The target was the Hedgehog/Intein (Hint) domain-containing protein from Shimia.

Target sequence: MFGWTHPQGFSGEYSGAEPRLHDPVLLGAGAGLVEGTLVATKNGWIPVEDVRIGTRLLTFDGGLQKVKSIVRNEIWSGTGPCPETLWPLLVEAGTIGNGEDLVLMPHQGVLIESDEISDQWGDPFAVIPATSLEILEGVERGEPEGTVEVFLPVFAEDQMVYADHGALLFCQAQWGVSAGIVPRQGASSNYNMLPRFVAEKLLASTFSADDIDYDVA

Starting minibinder sequence: MEEEFENLVENFEMKSLKDLHELFEILKRLYESILAMGLPEEELRKAKKFFYRAAKRAFKKLGAQ

Here is the predicted structure of the unmutated complex.
């Protein structure tokens, strides 16, 4: 099991003596669904900014799940040069099974399927940071043209929400509280969270050479 | 057990997110029934794998329609 680092103190270091537990997807500038992202309800797709407490969203392995709270964050005010570390990714429709062009913050967790993970864990799914996707054809990172706002629907437990007609995006239960208090015992909520370097290797083995943008790797 | 999950997805007519939710509940019920059988942990890991894969296929099937 792989972990993630904190937004401000990224180290990339993991002790070999630690269990390979999922670290939470980073809360902060890289955590949250970009305004305009469509999320699935049983009645259709709605923009994430229209989600309210009590809205029920379709989730990958939890079915309909009730939004407990919403964290809103203005990532970029639109004034002056945007720091490169905040530049969102544009994922062209079809790249990761998404039916629409998808805008992701660099640290956004994305669910992928890989036979390599299945061999190791019996679970073919892992969560990778969106920045790992830059090695794929159809993914570009660029300075935003204006304000960047994100919305994180918070559930009782970690969830993968359906987004933009095909993507599965990680919505972390409220920060370190769930990591320390909400036990990850039982199979239902544990995701294999991969650091960028491992995720890039996994993507390279999962996608064909024609789908990889070697100039970005 | 893999075939049971796959057949549920294959045979389910799906046109909307409402149908996806209905299929998820069916898959979940199958998964829960398997968990109740008291199988060895290795078999439960396989069941989890099959359930998750079926859920992913169900979503992909909806996008293909």
């Amino acid at each position: 099991m792989f972990g993630w680092t904190h937004p401000q103190g990224f180290s990339g270091e993991y002790s070999g003596a630690e269990p390979r537990l999922h670290d939470p997807v980073l809360l902060g500038a890289g955590a949250g669904l970009v305004e305009g992202t469509l999320v699935a309800t049983k009645n259709g797709w709605i923009p994430v900014e229209d989600v309210r407490i009590g809205t029920r969203l379709l989730t990958f392995d939890g079915g309909l799940q009730k939004v407990k709270s919403i964290v809103r964050n203005e990532i970029w005010s639109g004034t002056g040069p945007c720091p490169e570390t905040l530049w969102p990714l544009l994922v062209e429709a079809g790249t990761i099974g998404n039916g629409e062009d998808l805008v992701l913050m660099p640290h956004q967790g994305v669910l992928i399927e890989s036979d390599e993970i299945s061999d190791q864990w019996g679970d073919p799914f892992a969560v990778i940071p969106a920045t790992s996707l830059e090695i794929l054809e159809g993914v570009e990172r660029g300075e935003p043209e204006g304000t960047v706002e994100v919305f994180l629907p918070v559930f009782a437990e970690d969830q993968m929400v359906y987004a933009d007609h095909g993507a599965l995006l990680f919505c972390q239960a409220q920060w370190g509280v769930s990591a320390g208090i909400v036990p990850r015992q039982g199979a239902s909520s544990n995701y294999n969270m991969l650091p960028r370097f491992v995720a890039e290797k996994l993507l390279a083995s999962t996608f064909s050479a024609d789908d990889i943008d070697y100039d970005v790797a | 057990m893999e075939e049971e999950f796959e057949n549920l997805v294959e045979n389910f007519e799906m046109k909307s997110l409402k149908d996806l939710h209905e299929l998820f509940e069916i898959l979940k019920r199958l998964y829960e029934s398997i968990l109740a059988m008291g199988l060895p942990e290795e078999e439960l890991r396989k069941a989890k794998k099959f359930f998750y894969r079926a859920a992913k296929r169900a979503f992909k099937k909806l996008g293909a329609q």

All structures and binding outcomes described here were predicted by computation, and none was measured.

## Variant 1: p.Phe59Thr

Binder Phe59, in helix 3, lay against target Trp45, Tyr162, His165 and Gly166. Its mutation to threonine was predicted to impair binding, and the starting design remained the incumbent. The variant could not be placed reliably on the target, possibly because a short, polar side chain could not cover this largely aromatic patch.

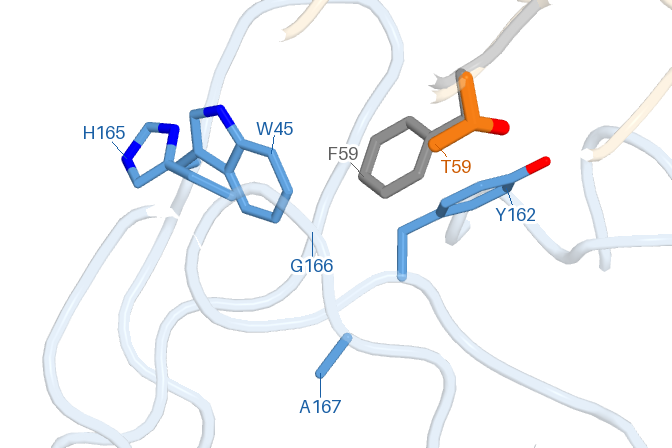
Mutation p.Phe59Thr laid onto the incumbent's pose, with the old side chain in gray, the new one in orange, and target Trp45, Tyr162, His165 and Gly166 in blue. These views use one predicted model apiece and draw its polar contacts as dashes; the discussion ignores those that don't recur across predictions.

## Variant 2: p.Lys48Phe

Phenylalanine replaced binder Lys48, a helix 3 residue that only grazed target Asp123. The variant ranked worse than the incumbent and was dropped. Its binding mode was uncertain, and the marginal contact made by the lysine did not readily explain the loss.

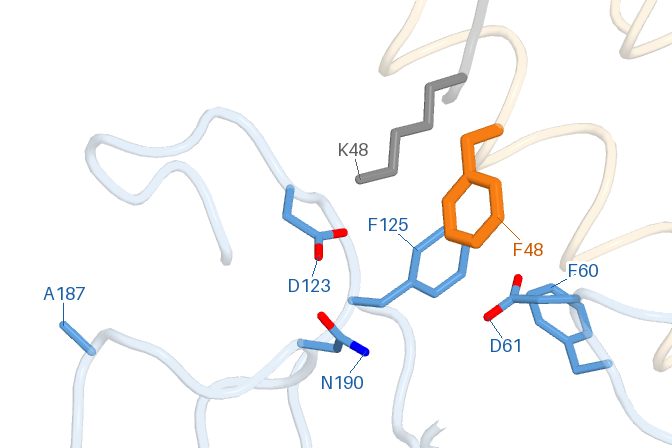
Mutation p.Lys48Phe with target Phe60, Asp61, Asp123 and Phe125.

## Variant 3: p.Lys48Tyr

The same binder lysine, at the fringe of target Asp123, was changed to tyrosine. Predicted binding was reduced, and the incumbent stood. No dependable complex emerged, suggesting that a hydroxyl on the ring did not make up for removing a flexible, charged side chain.

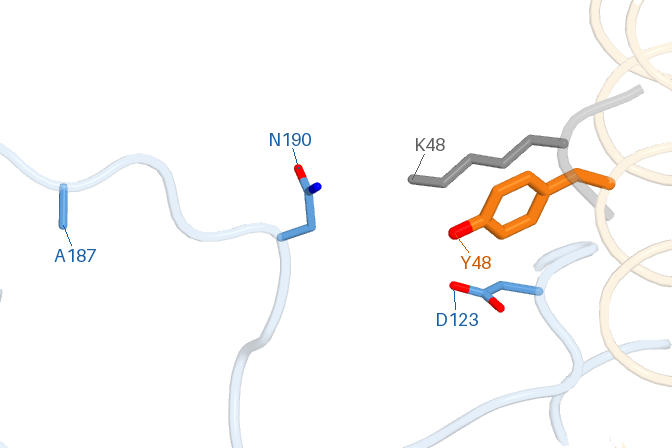
Mutation p.Lys48Tyr with target Asp123, Ala187 and Asn190.

## Variant 4: p.Lys48Val

Valine, small and branched, was next substituted for binder Lys48 near target Asp123. This variant was expected to be a weaker binder and was set aside. It too lacked a well-defined pose. All three replacements removed a positive charge, so attraction to the nearby aspartate may have mattered more than the slight contact implied.

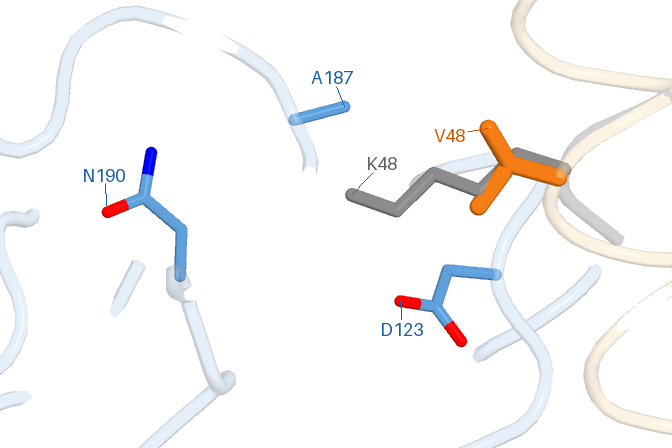
Mutation p.Lys48Val superimposed on the incumbent's pose, with target Asp123, Ala187 and Asn190.

## Variant 5: p.Phe59Ile

Isoleucine took the place of binder Phe59, which contacted target Trp45, Tyr162, His165 and Gly166. The variant ranked worse, so phenylalanine stayed. Its placement on the target was unresolved. Hydrophobicity alone seemed insufficient here, perhaps because isoleucine branches close to the backbone and has a shorter reach.

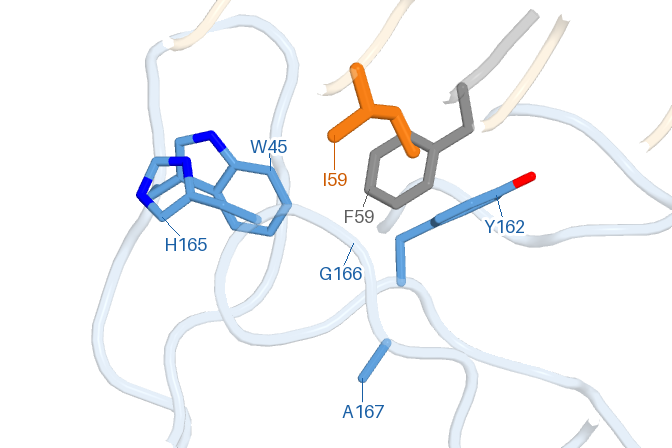
Mutation p.Phe59Ile with target Trp45, Tyr162, His165 and Gly166.

## Variant 6: p.Arg53Trp

Binder Arg53, in helix 3, formed salt bridges with target Glu113 and Asp115. Replacing it with tryptophan was predicted to impair binding, and the mutation was not kept. No reliable pose was obtained. The likely cost was the loss of charge pairing, which a bulky, neutral indole cannot offer to acidic residues.

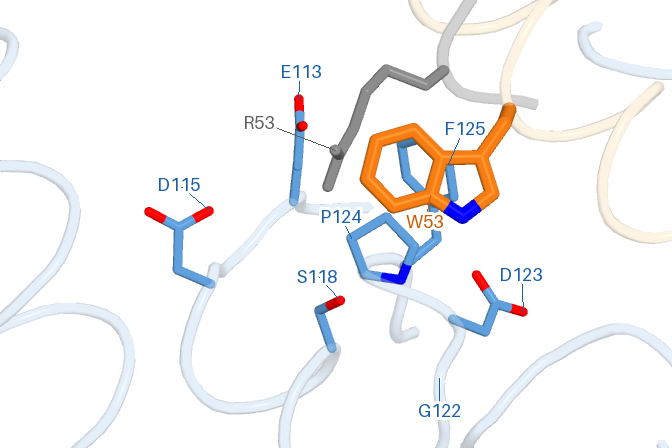
Mutation p.Arg53Trp with target Glu113, Asp115, Pro124 and Phe125.

## Variant 7: p.Gly63Met

Methionine was introduced at binder Gly63, which sat near the end of helix 3 without any consistent target contact. Predicted binding was greatly improved, and this variant became the incumbent. Met63 rested against target Trp45 and His165, while binder Phe59 lost its contact with that histidine. The long, flexible side chain probably extended nonpolar coverage of these rings, and replacing glycine may also have steadied the helix.

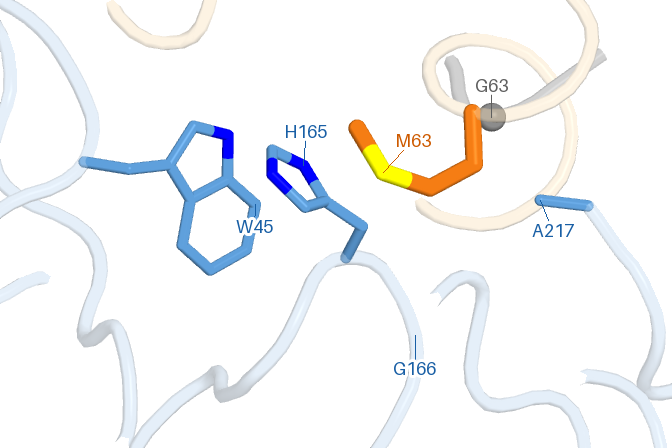
Mutation p.Gly63Met with target Trp45, His165 and Gly166.

## Variant 8: p.Leu20Tyr

Binder Leu20, in helix 2, touched target Tyr162 and was mutated to tyrosine. The result was expected to be a much stronger binder and took over as the incumbent, with Met63 retained. Tyr20 kept the packing against target Tyr162, added a hydrogen bond to it and reached target Leu58. A larger ring with a polar tip plausibly suited a surface offering both nonpolar area and a hydrogen-bonding partner.

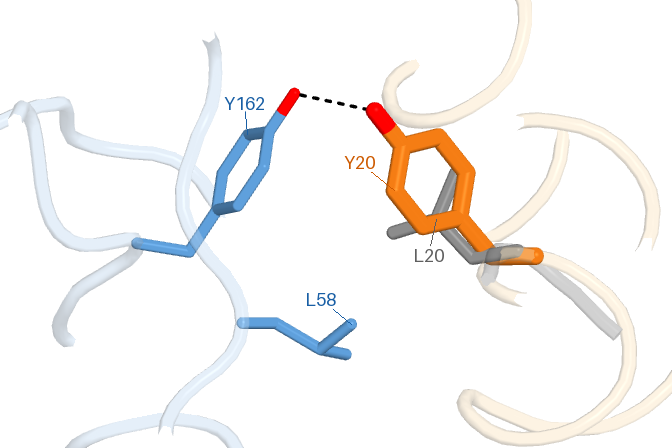
Mutation p.Leu20Tyr with target Leu58 and Tyr162.

## Variant 9: p.Lys49Ala

Binder Lys49, a helix 3 residue lying against target Pro124, was shortened to alanine. Predicted binding was essentially unchanged, and the incumbent was retained. Alanine still touched the proline, suggesting that this contact needed neither the length nor the charge of lysine.

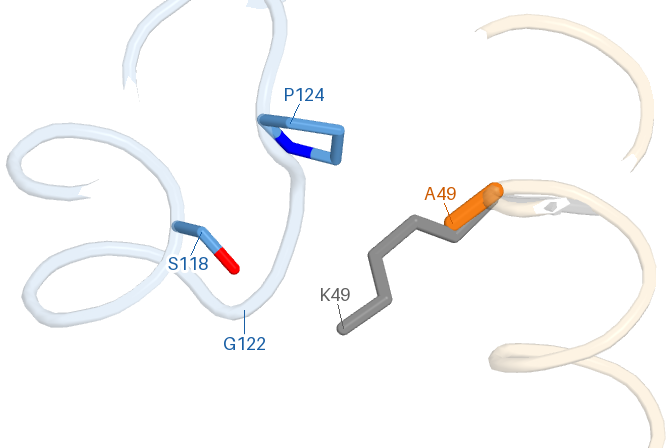
Mutation p.Lys49Ala with target Ser118, Gly122 and Pro124.

## Variant 10: p.Lys18Glu

This mutation reversed the charge of binder Lys18 in helix 2, which packed against target Lys42 and shared a backbone-to-backbone hydrogen bond with it. The variant ranked about level with the incumbent and was not adopted. Both interactions persisted, and no salt bridge appeared. The position probably contributed mainly through its backbone, leaving side-chain charge with little influence.

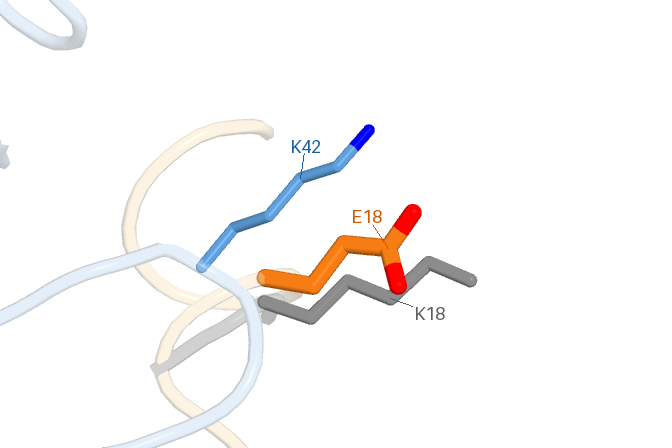
Mutation p.Lys18Glu with target Lys42.

## Variant 11: p.Leu17Met

Binder Leu17, in helix 2, was nestled among target Ala40, Thr41, Lys42, Gly44, Trp45 and Leu58. Methionine here was predicted to impair binding severely, and leucine was kept. Met17 retained these neighbors except Gly44. Elsewhere, binder His21 lost target Leu58 and binder Phe59 lost target Gly166, although binder Lys48 gained a salt bridge with target Asp123. The linear side chain may have fitted less snugly than leucine, disturbing the surrounding packing.

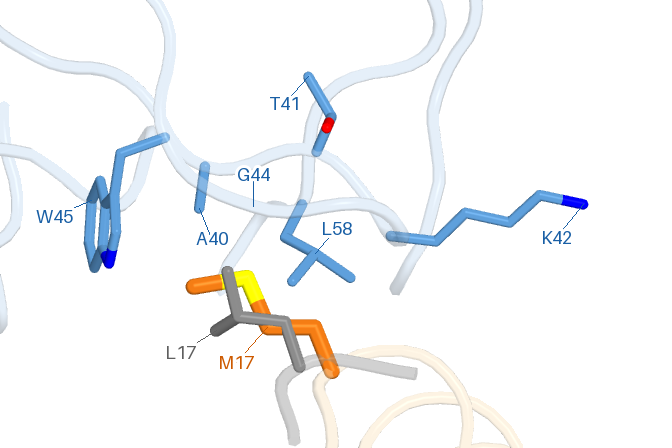
Mutation p.Leu17Met with target Ala40, Thr41, Lys42, Gly44, Trp45 and Leu58.

## Variant 12: p.Arg57Lys

Lysine replaced binder Arg57, a helix 3 residue in glancing contact with target Asp215. Predicted binding was about the same, so the incumbent stood. Lys57 merely brushed target Ala217, consistent with a peripheral position where exchanging one positive side chain for another mattered little.

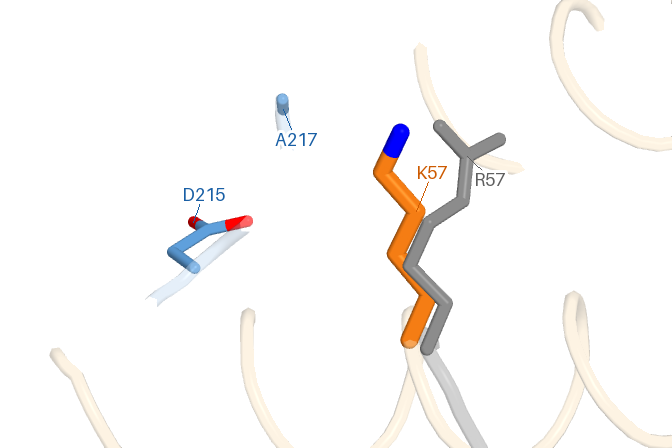
Mutation p.Arg57Lys with target Asp215 and Ala217.

## Variant 13: p.Lys49Asn

Binder Lys49, beside target Pro124, was changed to asparagine. The variant was expected to bind about as well as the incumbent and was not carried forward. Asn49 kept the proline contact and formed a hydrogen bond to the backbone of target Gly122. That bond may simply have replaced bonds to water, giving little net benefit.

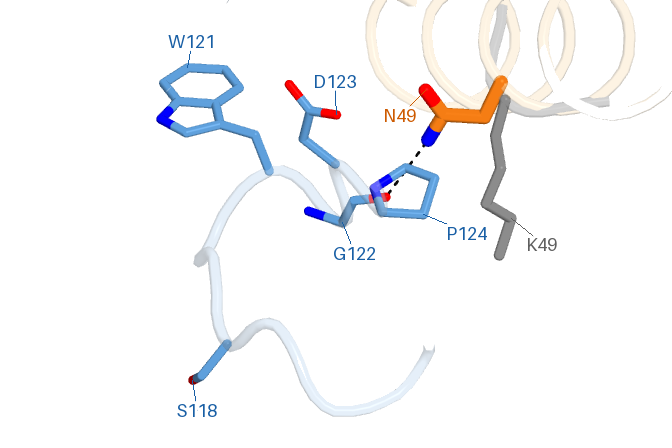
Mutation p.Lys49Asn with target Gly122, Asp123 and Pro124.

## Variant 14: p.His21Trp

Binder His21, which met target Leu58 and Leu64 from helix 2, was enlarged to tryptophan. The variant ranked far worse and was discarded. Trp21 touched the same leucines, so the contacts did not explain the drop. One possibility was that the larger indole fitted awkwardly in the space occupied by histidine.

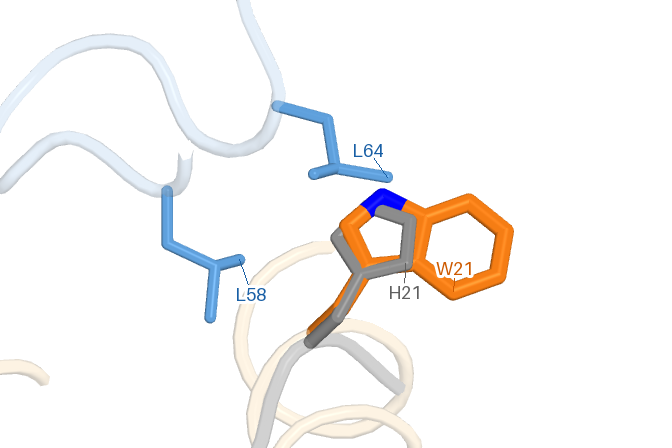
Mutation p.His21Trp with target Leu58 and Leu64.

## Variant 15: p.Leu17Ile

Binder Leu17, surrounded by target Ala40, Thr41, Lys42, Gly44, Trp45 and Leu58, was exchanged for its isomer isoleucine. Predicted binding was reduced, and the incumbent remained. Ile17 no longer reached target Trp45. Binder Lys18 lost its packing and backbone hydrogen bond with target Lys42, and binder Tyr20 lost its hydrogen bond to target Tyr162. New contacts from binder His21 to target Gly63 and the Leu64 backbone, and a new hydrogen bond from binder Tyr52 to target Asp61, apparently did not compensate. Moving the branch toward the backbone probably altered how helix 2 sat.

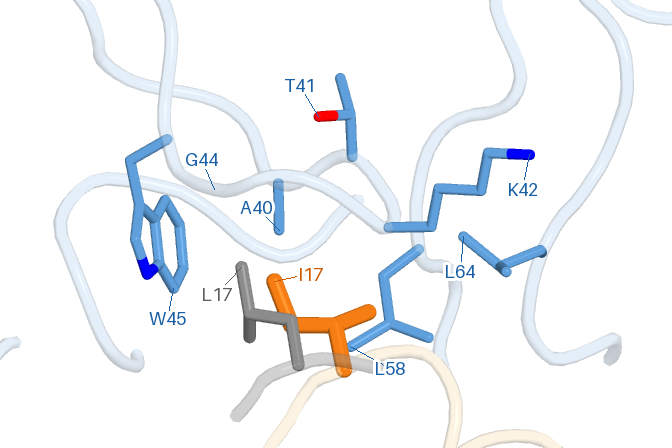
Mutation p.Leu17Ile with target Ala40, Thr41, Lys42, Gly44, Trp45 and Leu58.

## Variant 16: p.Phe59Ser

Serine replaced binder Phe59, which in this incumbent contacted target Trp45, Tyr162 and Gly166. The variant was expected to be a much weaker binder and was dropped. No trustworthy arrangement of the complex was found. As with threonine, a small polar residue probably left the aromatic patch uncovered, even with binder Tyr20 and Met63 present.

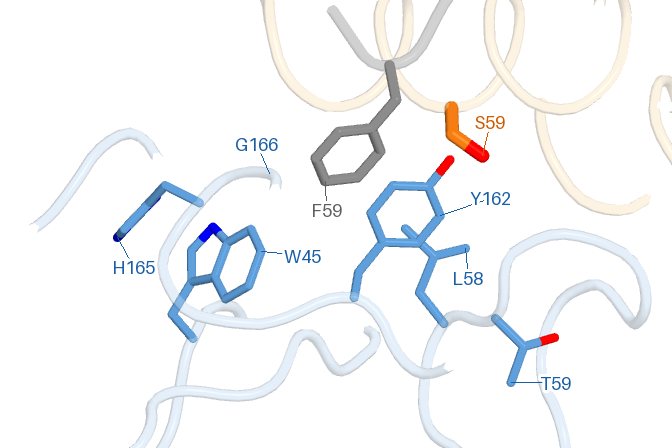
Mutation p.Phe59Ser with target Trp45, Tyr162, His165 and Gly166.

## Variant 17: p.Tyr52Arg

Binder Tyr52, in helix 3, lay against target Phe60, Asp61 and Phe125 and hydrogen-bonded to the Asp61 backbone. Its mutation to arginine was predicted to improve binding, making this variant the incumbent. Arg52 preserved the packing while forming a salt bridge with target Asp61 and a hydrogen bond to the backbone of target Asn190. Binder Leu17 lost target Ala40, and binder Tyr20 lost its packing and hydrogen bond with target Tyr162. Adding a complementary charge while still covering the phenylalanines likely outweighed those losses.

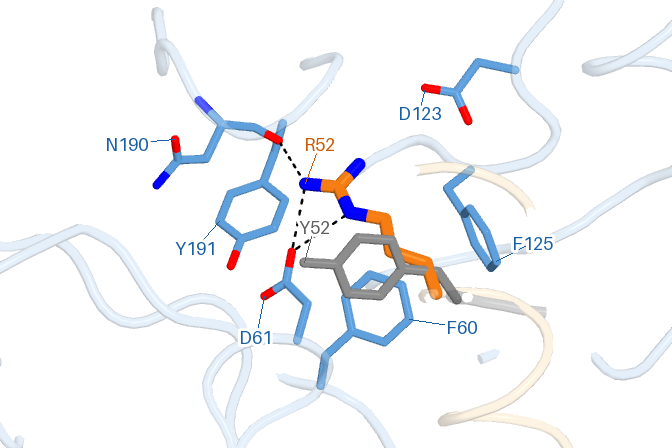
Mutation p.Tyr52Arg with target Phe60, Asp61, Phe125 and Asn190.

## Variant 18: p.Phe59Met

Binder Phe59, now touching target Trp45 and Tyr162, was changed to methionine. Predicted binding was effectively unchanged, and phenylalanine was retained. Met59 contacted only Tyr162, but binder Leu17 regained target Ala40, and binder Tyr20 recovered its packing and hydrogen bond with target Tyr162. A long nonpolar side chain thus seemed able to stand in for the ring, although threonine, isoleucine and serine had been tested in earlier backgrounds.

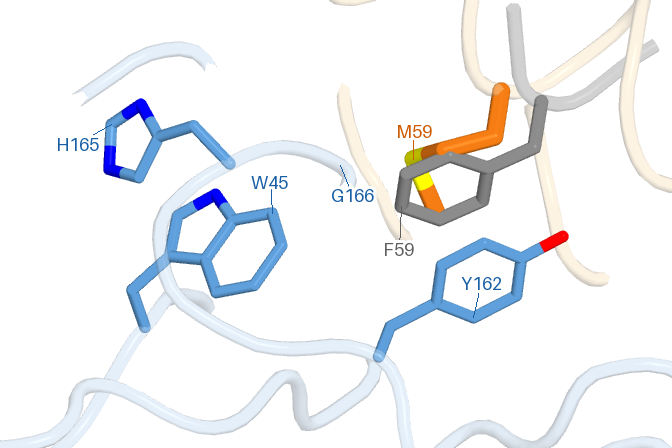
Mutation p.Phe59Met with target Trp45, Tyr162, His165 and Gly166.

## Final design

The best design overall was variant 17, which combined p.Leu20Tyr, p.Tyr52Arg and p.Gly63Met. It ranked far better than the starting design, and its interface was predicted with confidence.

Final sequence: MEEEFENLVENFEMKSLKDYHELFEILKRLYESILAMGLPEEELRKAKKFFRRAAKRAFKKLMAQ

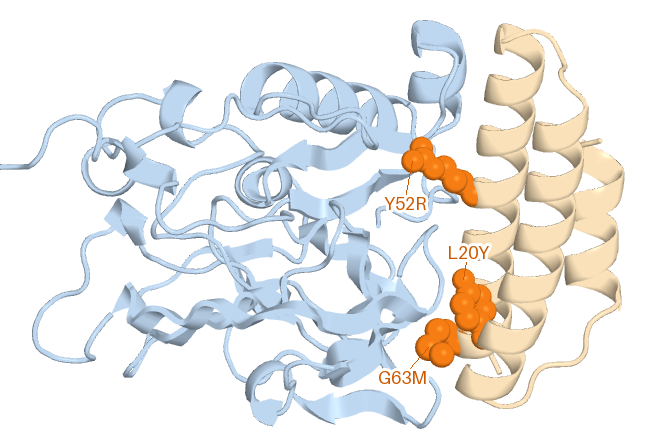
The whole final complex, with the target in pale blue, the binder in pale orange, and binder Tyr20, Arg52 and Met63 as orange spheres.

## What the predictions favored

On binder helix 2, the predictions favored leucine at position 17, seated against target Thr41, Lys42, Gly44, Trp45 and Leu58. Tyrosine was preferred to leucine at position 20, beside target Leu58, and histidine to tryptophan at position 21, beside target Leu64. Binder Phe24 covered target Asp61, Gly62 and Gly63 but was never varied.

On helix 3, they favored long nonpolar side chains over target Trp45, Tyr162 and His165: phenylalanine or methionine at position 59, and methionine at position 63. Arginines at positions 52 and 53 combined packing with salt bridges to target Asp61 and Glu113, respectively. Binder Lys56 and Lys60, both untested, followed this charge pattern by pairing with target Glu113 and Asp215. Binder positions 18, 49 and 57 tolerated the mutations tried, without gain.

The predictions argued against reshaping binder Leu17, even conservatively, placing a bulky indole at position 21, putting small polar or beta-branched residues at position 59, and trading the positive charge at positions 48 or 53 for an aromatic or other hydrophobic side chain.